Substitutions in a minibinder against an Smr domain-containing protein

Target, an Smr domain-containing protein from Gammaproteobacteria: MPLLNEDGPTRYARDDVSTYEVKRLRRGVYVPDVFLDMHGMTQQEAKRELGAMIAYCIKNEISCACVQHGIGKHILKQKAPLWLAQHPDVMAFHQAPLEFGGDGALLVLLSIPEK

Starting binder, 64 residues: DFFKEMKELIEKVLKILKKRKNTKGIEKIIKVAEKFKKKINNGEYERYFRSFFKFLKKLYKKLQ

Predicted complex (target, then binder):
Amino acid sequence: MPLLNEDGPTRYARDDVSTYEVKRLRRGVYVPDVFLDMHGMTQQEAKRELGAMIAYCIKNEISCACVQHGIGKHILKQKAPLWLAQHPDVMAFHQAPLEFGGDGALLVLLSIPEK
Amino acid sequence: DFFKEMKELIEKVLKILKKRKNTKGIEKIIKVAEKFKKKINNGEYERYFRSFFKFLKKLYKKLQ
Repeated sequence: MPLLNEDGPTRYARDDVSTYEVKRLRRGVYVPDVFLDMHGMTQQEAKRELGAMIAYCIKNEISCACVQHGIGKHILKQKAPLWLAQHPDVMAFHQAPLEFGGDGALLVLLSIPEK
Repeated sequence: DFFKEMKELIEKVLKILKKRKNTKGIEKIIKVAEKFKKKINNGEYERYFRSFFKFLKKLYKKLQ
């Protein structure tokens, strides 16, 4: 289960992923190549668009994306982490660094097959 | 049109950021913007450019 706004920033690592990767996300070591703005979306739209974004990233060998949920309603801020944590290709995520939206966004690290 | 506006905005933002590239945060934003600029010039990545454009517009306002 991801840590969802109980104490401090939203964060998650898949069971086989080192928590060190979460620290790298926090520090901004991973630079996002895709931005998804969920502002104004319904929950159903946001869930669908998150899945589509992940598929797009995998297809295009993009390992880091920025997901922006920056509305003050809390619903997408609460729900997006749960949906991301259920997706098998999501390795980790953390509240974005300030330069990429901070409390209003997540940086997401994705599994990209290597050759 | 949208791509012309985005290209112009990216150029304006990059010009300002390169004068201020004294922090790691600014360097990261420069890297992202350069990647998007290259992709726009190559006709790539239409699907998520609107979200990035919104991010750049907010950033440009802060830099003013």

The site centred on a target strand running through V34, F35, L36 and D37. Around it lay the target's helical residues E49, M53 and Y56, and loops bearing V31, D33, H39, E99 and F100. The binder faced this surface with its second and third helices and the loop joining them. All structures and binding effects described here came from computation, and none from measurement. Each variant was built on the best design so far, the incumbent, and compared with it.

After V to I at position 32, the binder was predicted to bind much as before. On helix 2, the valine lay against target V31, F35 and F100. Isoleucine kept these and reached target P32, while binder F36 lost touch with target F35. The gain and loss may have cancelled, and valine stayed.

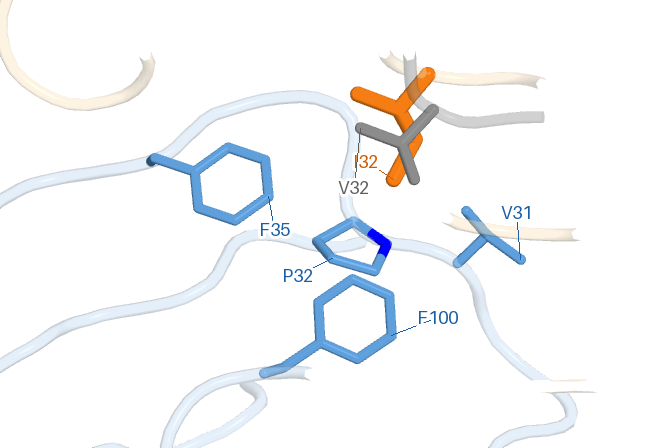
V to I at position 32, with the old side chain in gray, the new one in orange, and target V31, P32, F35 and F100 in blue. Throughout, dashed lines are the polar contacts of just the one model drawn; the text follows the consensus of the predictions, so the two can differ.

With K to R at position 54, the modelled association seemed to improve. Either side chain formed a salt bridge from helix 3 to target D37. In the variant, binder K58 also paired with that aspartate, and binder S51 gained a hydrogen bond to the backbone of target F35. The benefit may have come from this wider polar network. The variant became the incumbent.

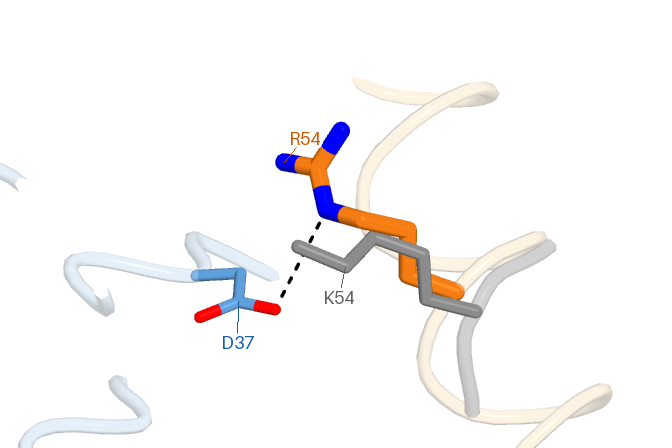
K to R at position 54, beside target D37.

Modelling S to A at position 51 suggested poorer binding. Alanine still rested against target F35 and L36, but lacked the hydroxyl that had bonded to the backbone of target F35 and D37. Binder F55 also lost contact with target F100. Serine, which was retained, probably suited this spot because it could satisfy exposed backbone groups in little space.

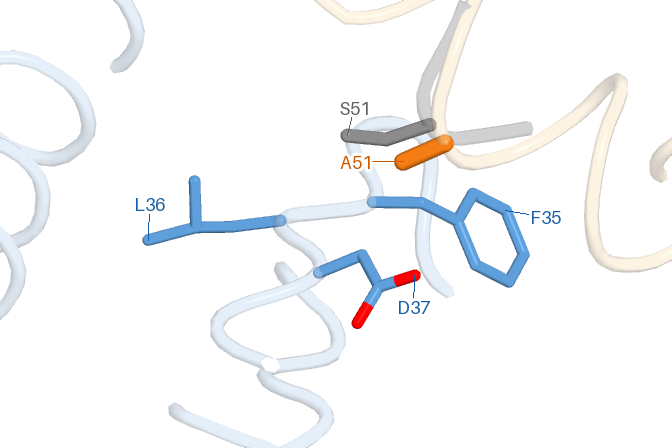
S to A at position 51, with target F35, L36 and D37.

The next change was K to R at position 58, and the predicted hold on the target was tighter. Arginine kept the salt bridge from helix 3 to target D37 and added a hydrogen bond to target H39, plausibly because its broad guanidinium group can serve several partners. Elsewhere, binder E46 settled against target Y56, and binder S51 against target D37. The substitution was carried forward.

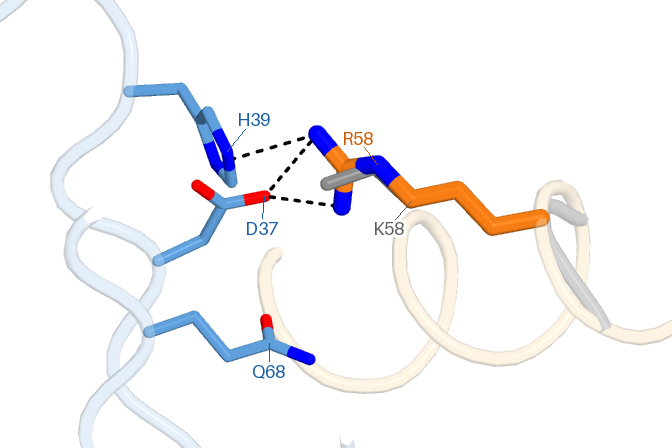
K to R at position 58, with target D37, H39 and Q68.

Once Y to P at position 48 and S to Y at position 51 were introduced, the binder was expected to bind far more loosely. In the incumbent, the loop's Y48 covered target V34, L36, M53 and Y56, and binder S51 bonded to the strand. The variant could not be placed reliably and was dropped. Proline may have stripped away that cover, or the new tyrosine may have crowded the strand.

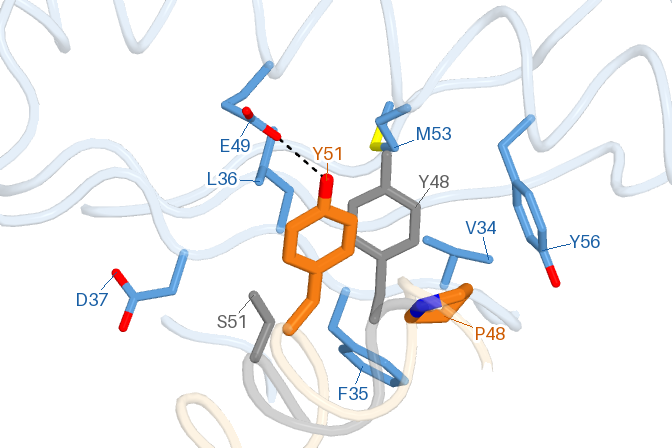
Y to P at position 48 and S to Y at position 51, with target V34 through D37, M53 and Y56.

After R to T at position 54 and F to Q at position 55, predicted binding was much looser. The short threonine only grazed target D37, and the salt bridge was gone. Glutamine still met target F35 and F100, but put a polar amide against rings that had had an aromatic partner. Either change could have been costly, and neither was kept.

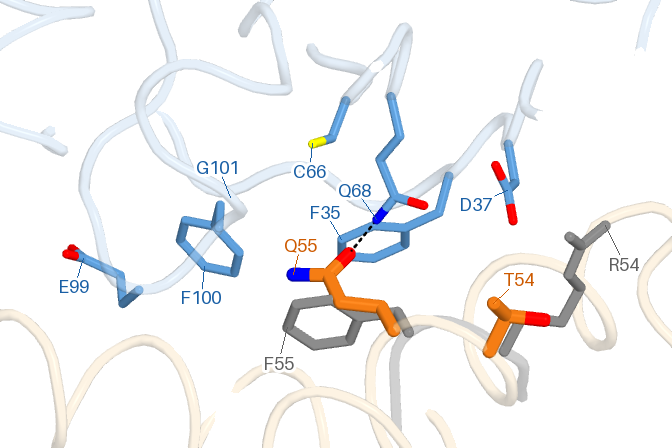
R to T at position 54 and F to Q at position 55, with target F35, D37 and F100.

With I to H at position 29, the computed association seemed to deteriorate. The isoleucine on helix 2 touched target E99 and F100. Histidine gained a hydrogen bond to the backbone of E99 but left F100, and binder R54 sat less closely against target D37. The new bond apparently did not repay the lost nonpolar contact, and the incumbent stood.

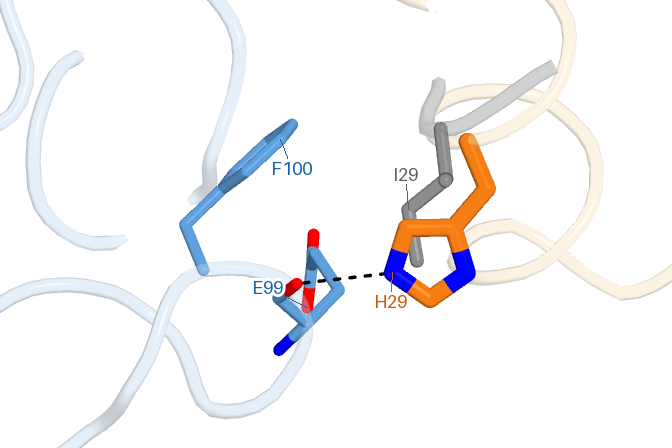
I to H at position 29, with target E99 and F100.

Modelling E to I at position 46 pointed to poorer binding. From the binder's loop, glutamate had leaned on target Y56 and hydrogen-bonded to it. Isoleucine, whose side chain cannot make that bond, found no lasting partner, and binder R54 lost its salt bridge to target D37. Glutamate stayed.

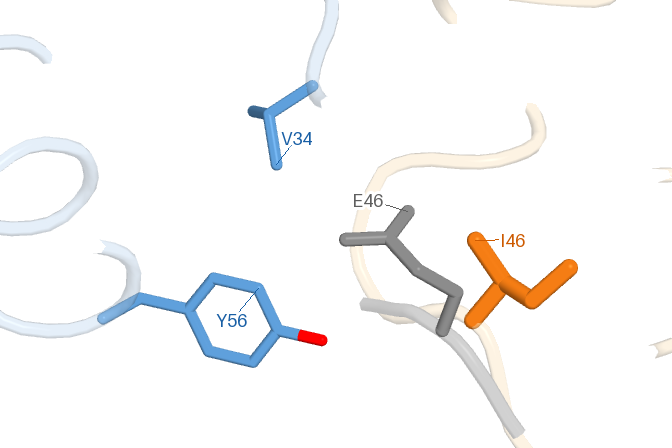
E to I at position 46, with target V34 and Y56.

The next variant combined K to R at position 35, R to K at position 54 and R to I at position 58, and its predicted hold was far looser. Binder R35 and K54 preserved the salt bridges to target D33 and D37 respectively, whereas I58 gave up both target D37 and H39. That loss was a plausible cause, though this variant did not isolate it. All three substitutions were discarded.

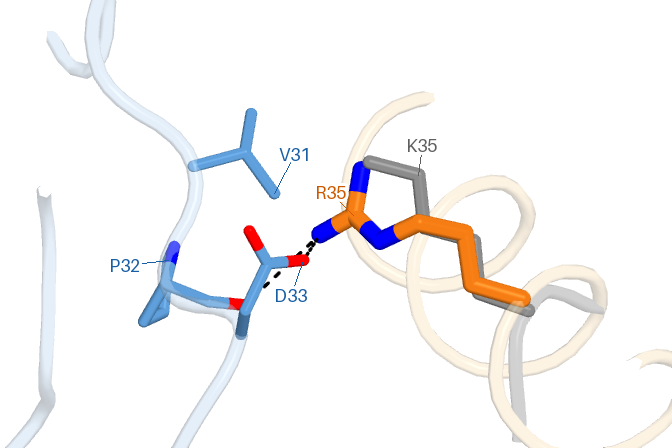
K to R at position 35, with target V31, P32 and D33.

Once F to V at position 36 was made, the binder was computed to bind more loosely. The phenylalanine had reached from helix 2 to target F35, a gap that valine seemed too short to span. Binder E46 also came away from target Y56. The incumbent was unchanged.

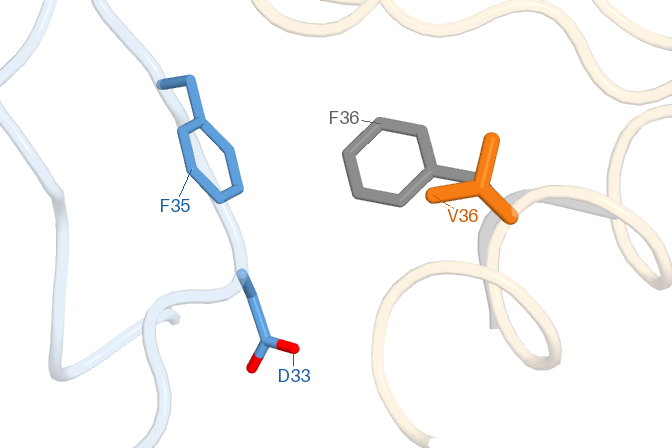
F to V at position 36, with target D33 and F35.

After R to M at position 58, the binder was predicted to bind far more loosely. Methionine, long but uncharged, held neither target D37 nor H39. Binder S51 and R54 also lost packing against D37, as did binder E46 against target Y56. This single substitution suggested that the arginine's charged head steadied the surrounding interface, and arginine was kept.

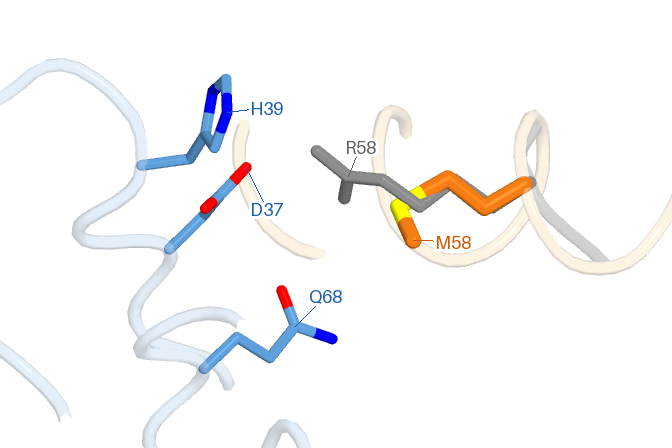
R to M at position 58, with target D37, H39 and Q68.

With F to V at position 36, S to A at position 51 and F to Y at position 55, the modelled association seemed to deteriorate sharply. All three original residues touched target F35. No dependable bound arrangement emerged, and the variant was set aside. The first two substitutions had each been unfavorable alone, so the tyrosine's part remained unknown.

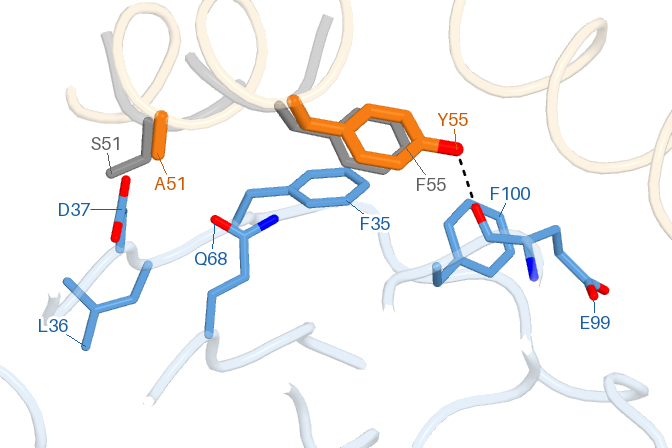
S to A at position 51 and F to Y at position 55, with target F35, L36, D37 and F100.

Modelling K to R at both positions 28 and 62 suggested better binding. On helix 2, R28 kept the lysine's hydrogen bonds to the backbone of target R27 and G28 and its contacts with target G28, V31 and F100. It also added a salt bridge to target E99. Position 62, on helix 3, had no persistent target contact before or after. The new bridge offered an explanation, but neither substitution was tested alone. Both entered the incumbent.

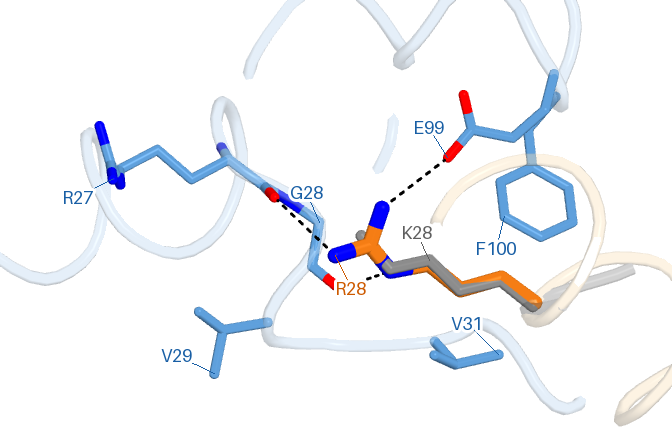
K to R at position 28, with target R27, G28, V31, E99 and F100.

The change of Y to F at position 48 left the predicted hold neither tighter nor looser. The ring still covered target V34, L36, M53 and Y56, without the hydrogen bond to the M53 backbone. Binder F36 gained contact with target D33, and binder R47 traded target Y56 for a salt bridge with target E49. The hydroxyl looked dispensable, but the incumbent stood.

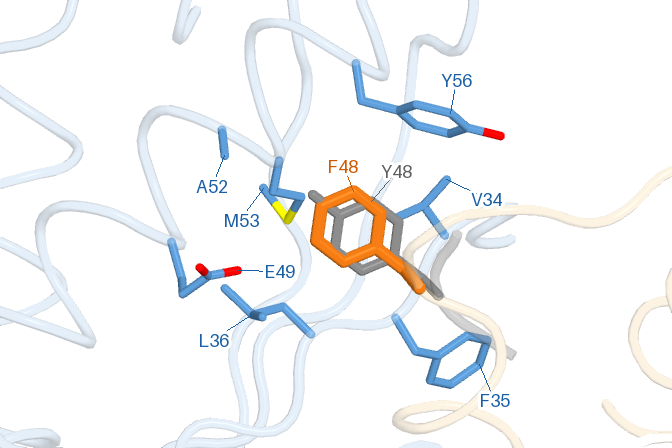
Y to F at position 48, with target V34, L36, M53 and Y56.

Once V to L at position 32, K to N at position 35 and R to K at position 54 were combined, the binder was expected to bind much more loosely. Leucine touched target F35 but no longer F100, asparagine lost the salt bridge to target D33, and lysine stayed against target D37. Binder R28, F36 and S51 also lost some packing, although binder F55 reached target E99. The cost could not be assigned to one substitution, and none was kept.

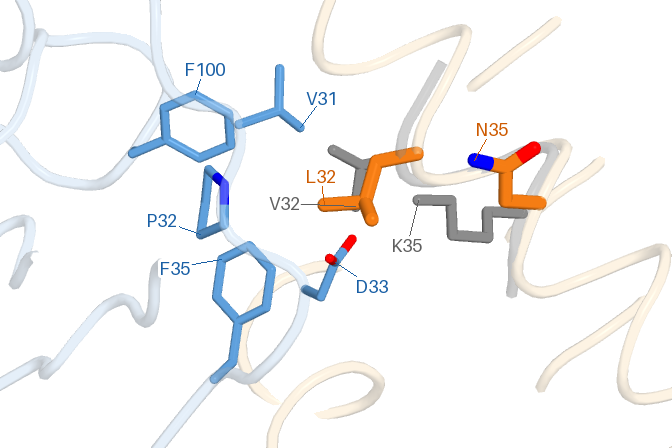
V to L at position 32 and K to N at position 35, with target D33, F35 and F100.

After I to L at position 29, K to L at position 37 and Y to F at position 48, predicted binding was tighter. Binder L29 touched target E99 and F100, where the incumbent's isoleucine reached only E99. Binder L37, on helix 2, made no lasting target contact. Binder F48 kept the ring's packing without the hydrogen bond, and binder F36 gained target D33. Since F48 alone had been neutral, the gain probably involved one or both leucines. This variant became the incumbent.

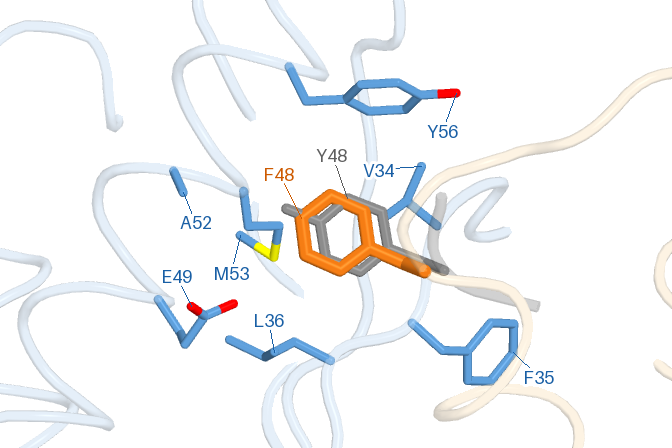
Y to F at position 48, among target V34, L36, M53 and Y56.

With R to P at position 47, the computed association seemed to hold. This loop position exchanged a salt bridge with target E49 for contact with the ring of target Y56, apparently an even trade. Arginine stayed.

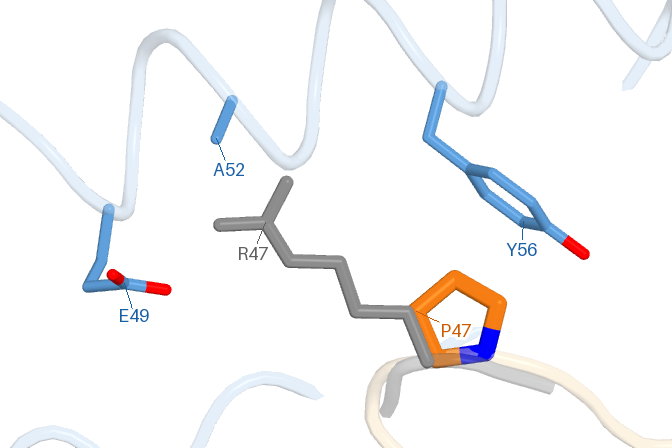
R to P at position 47, with target E49, A52 and Y56.

The best design overall carried K to R at positions 28, 54, 58 and 62, I to L at position 29, K to L at position 37 and Y to F at position 48. It was predicted to bind far better than the starting binder. In its confidently modelled interface, binder R58 paired with target D37 and hydrogen-bonded to target Q68 rather than H39, while binder R54 lay against D37 without a salt bridge.

Final binder: DFFKEMKELIEKVLKILKKRKNTKGIERLIKVAEKFLKKINNGEYERFFRSFFRFLKRLYKRLQ

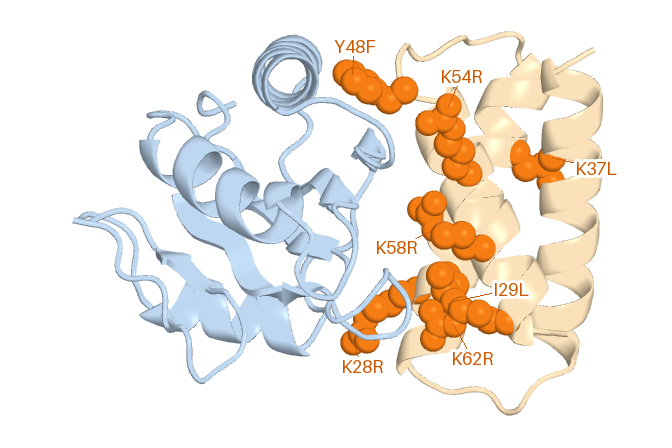
The whole final complex, with the target in pale blue, the binder in pale orange and the side chains that differ from the start as orange spheres.

Taken together, the predictions favored a nonpolar centre, with binder L29, V32, F36, F52 and F55 spread over target F35 and F100, and an aromatic ring at position 48 against target V34, L36, M53 and Y56. They favored a small hydrogen-bonding serine at position 51 beside the target strand, and glutamate over isoleucine at position 46. Around this centre they favored positive side chains facing the target's acids: arginines at positions 54 and 58 for D37 and, on less direct evidence, arginine at 28 for E99 and lysine at 35 for D33. The single changes to avoid were removing the charge at position 58 or the hydroxyl at 51, shrinking 36, and putting histidine at 29. Proline at 48 with tyrosine at 51, and threonine at 54 with glutamine at 55, were strongly disfavored as pairs.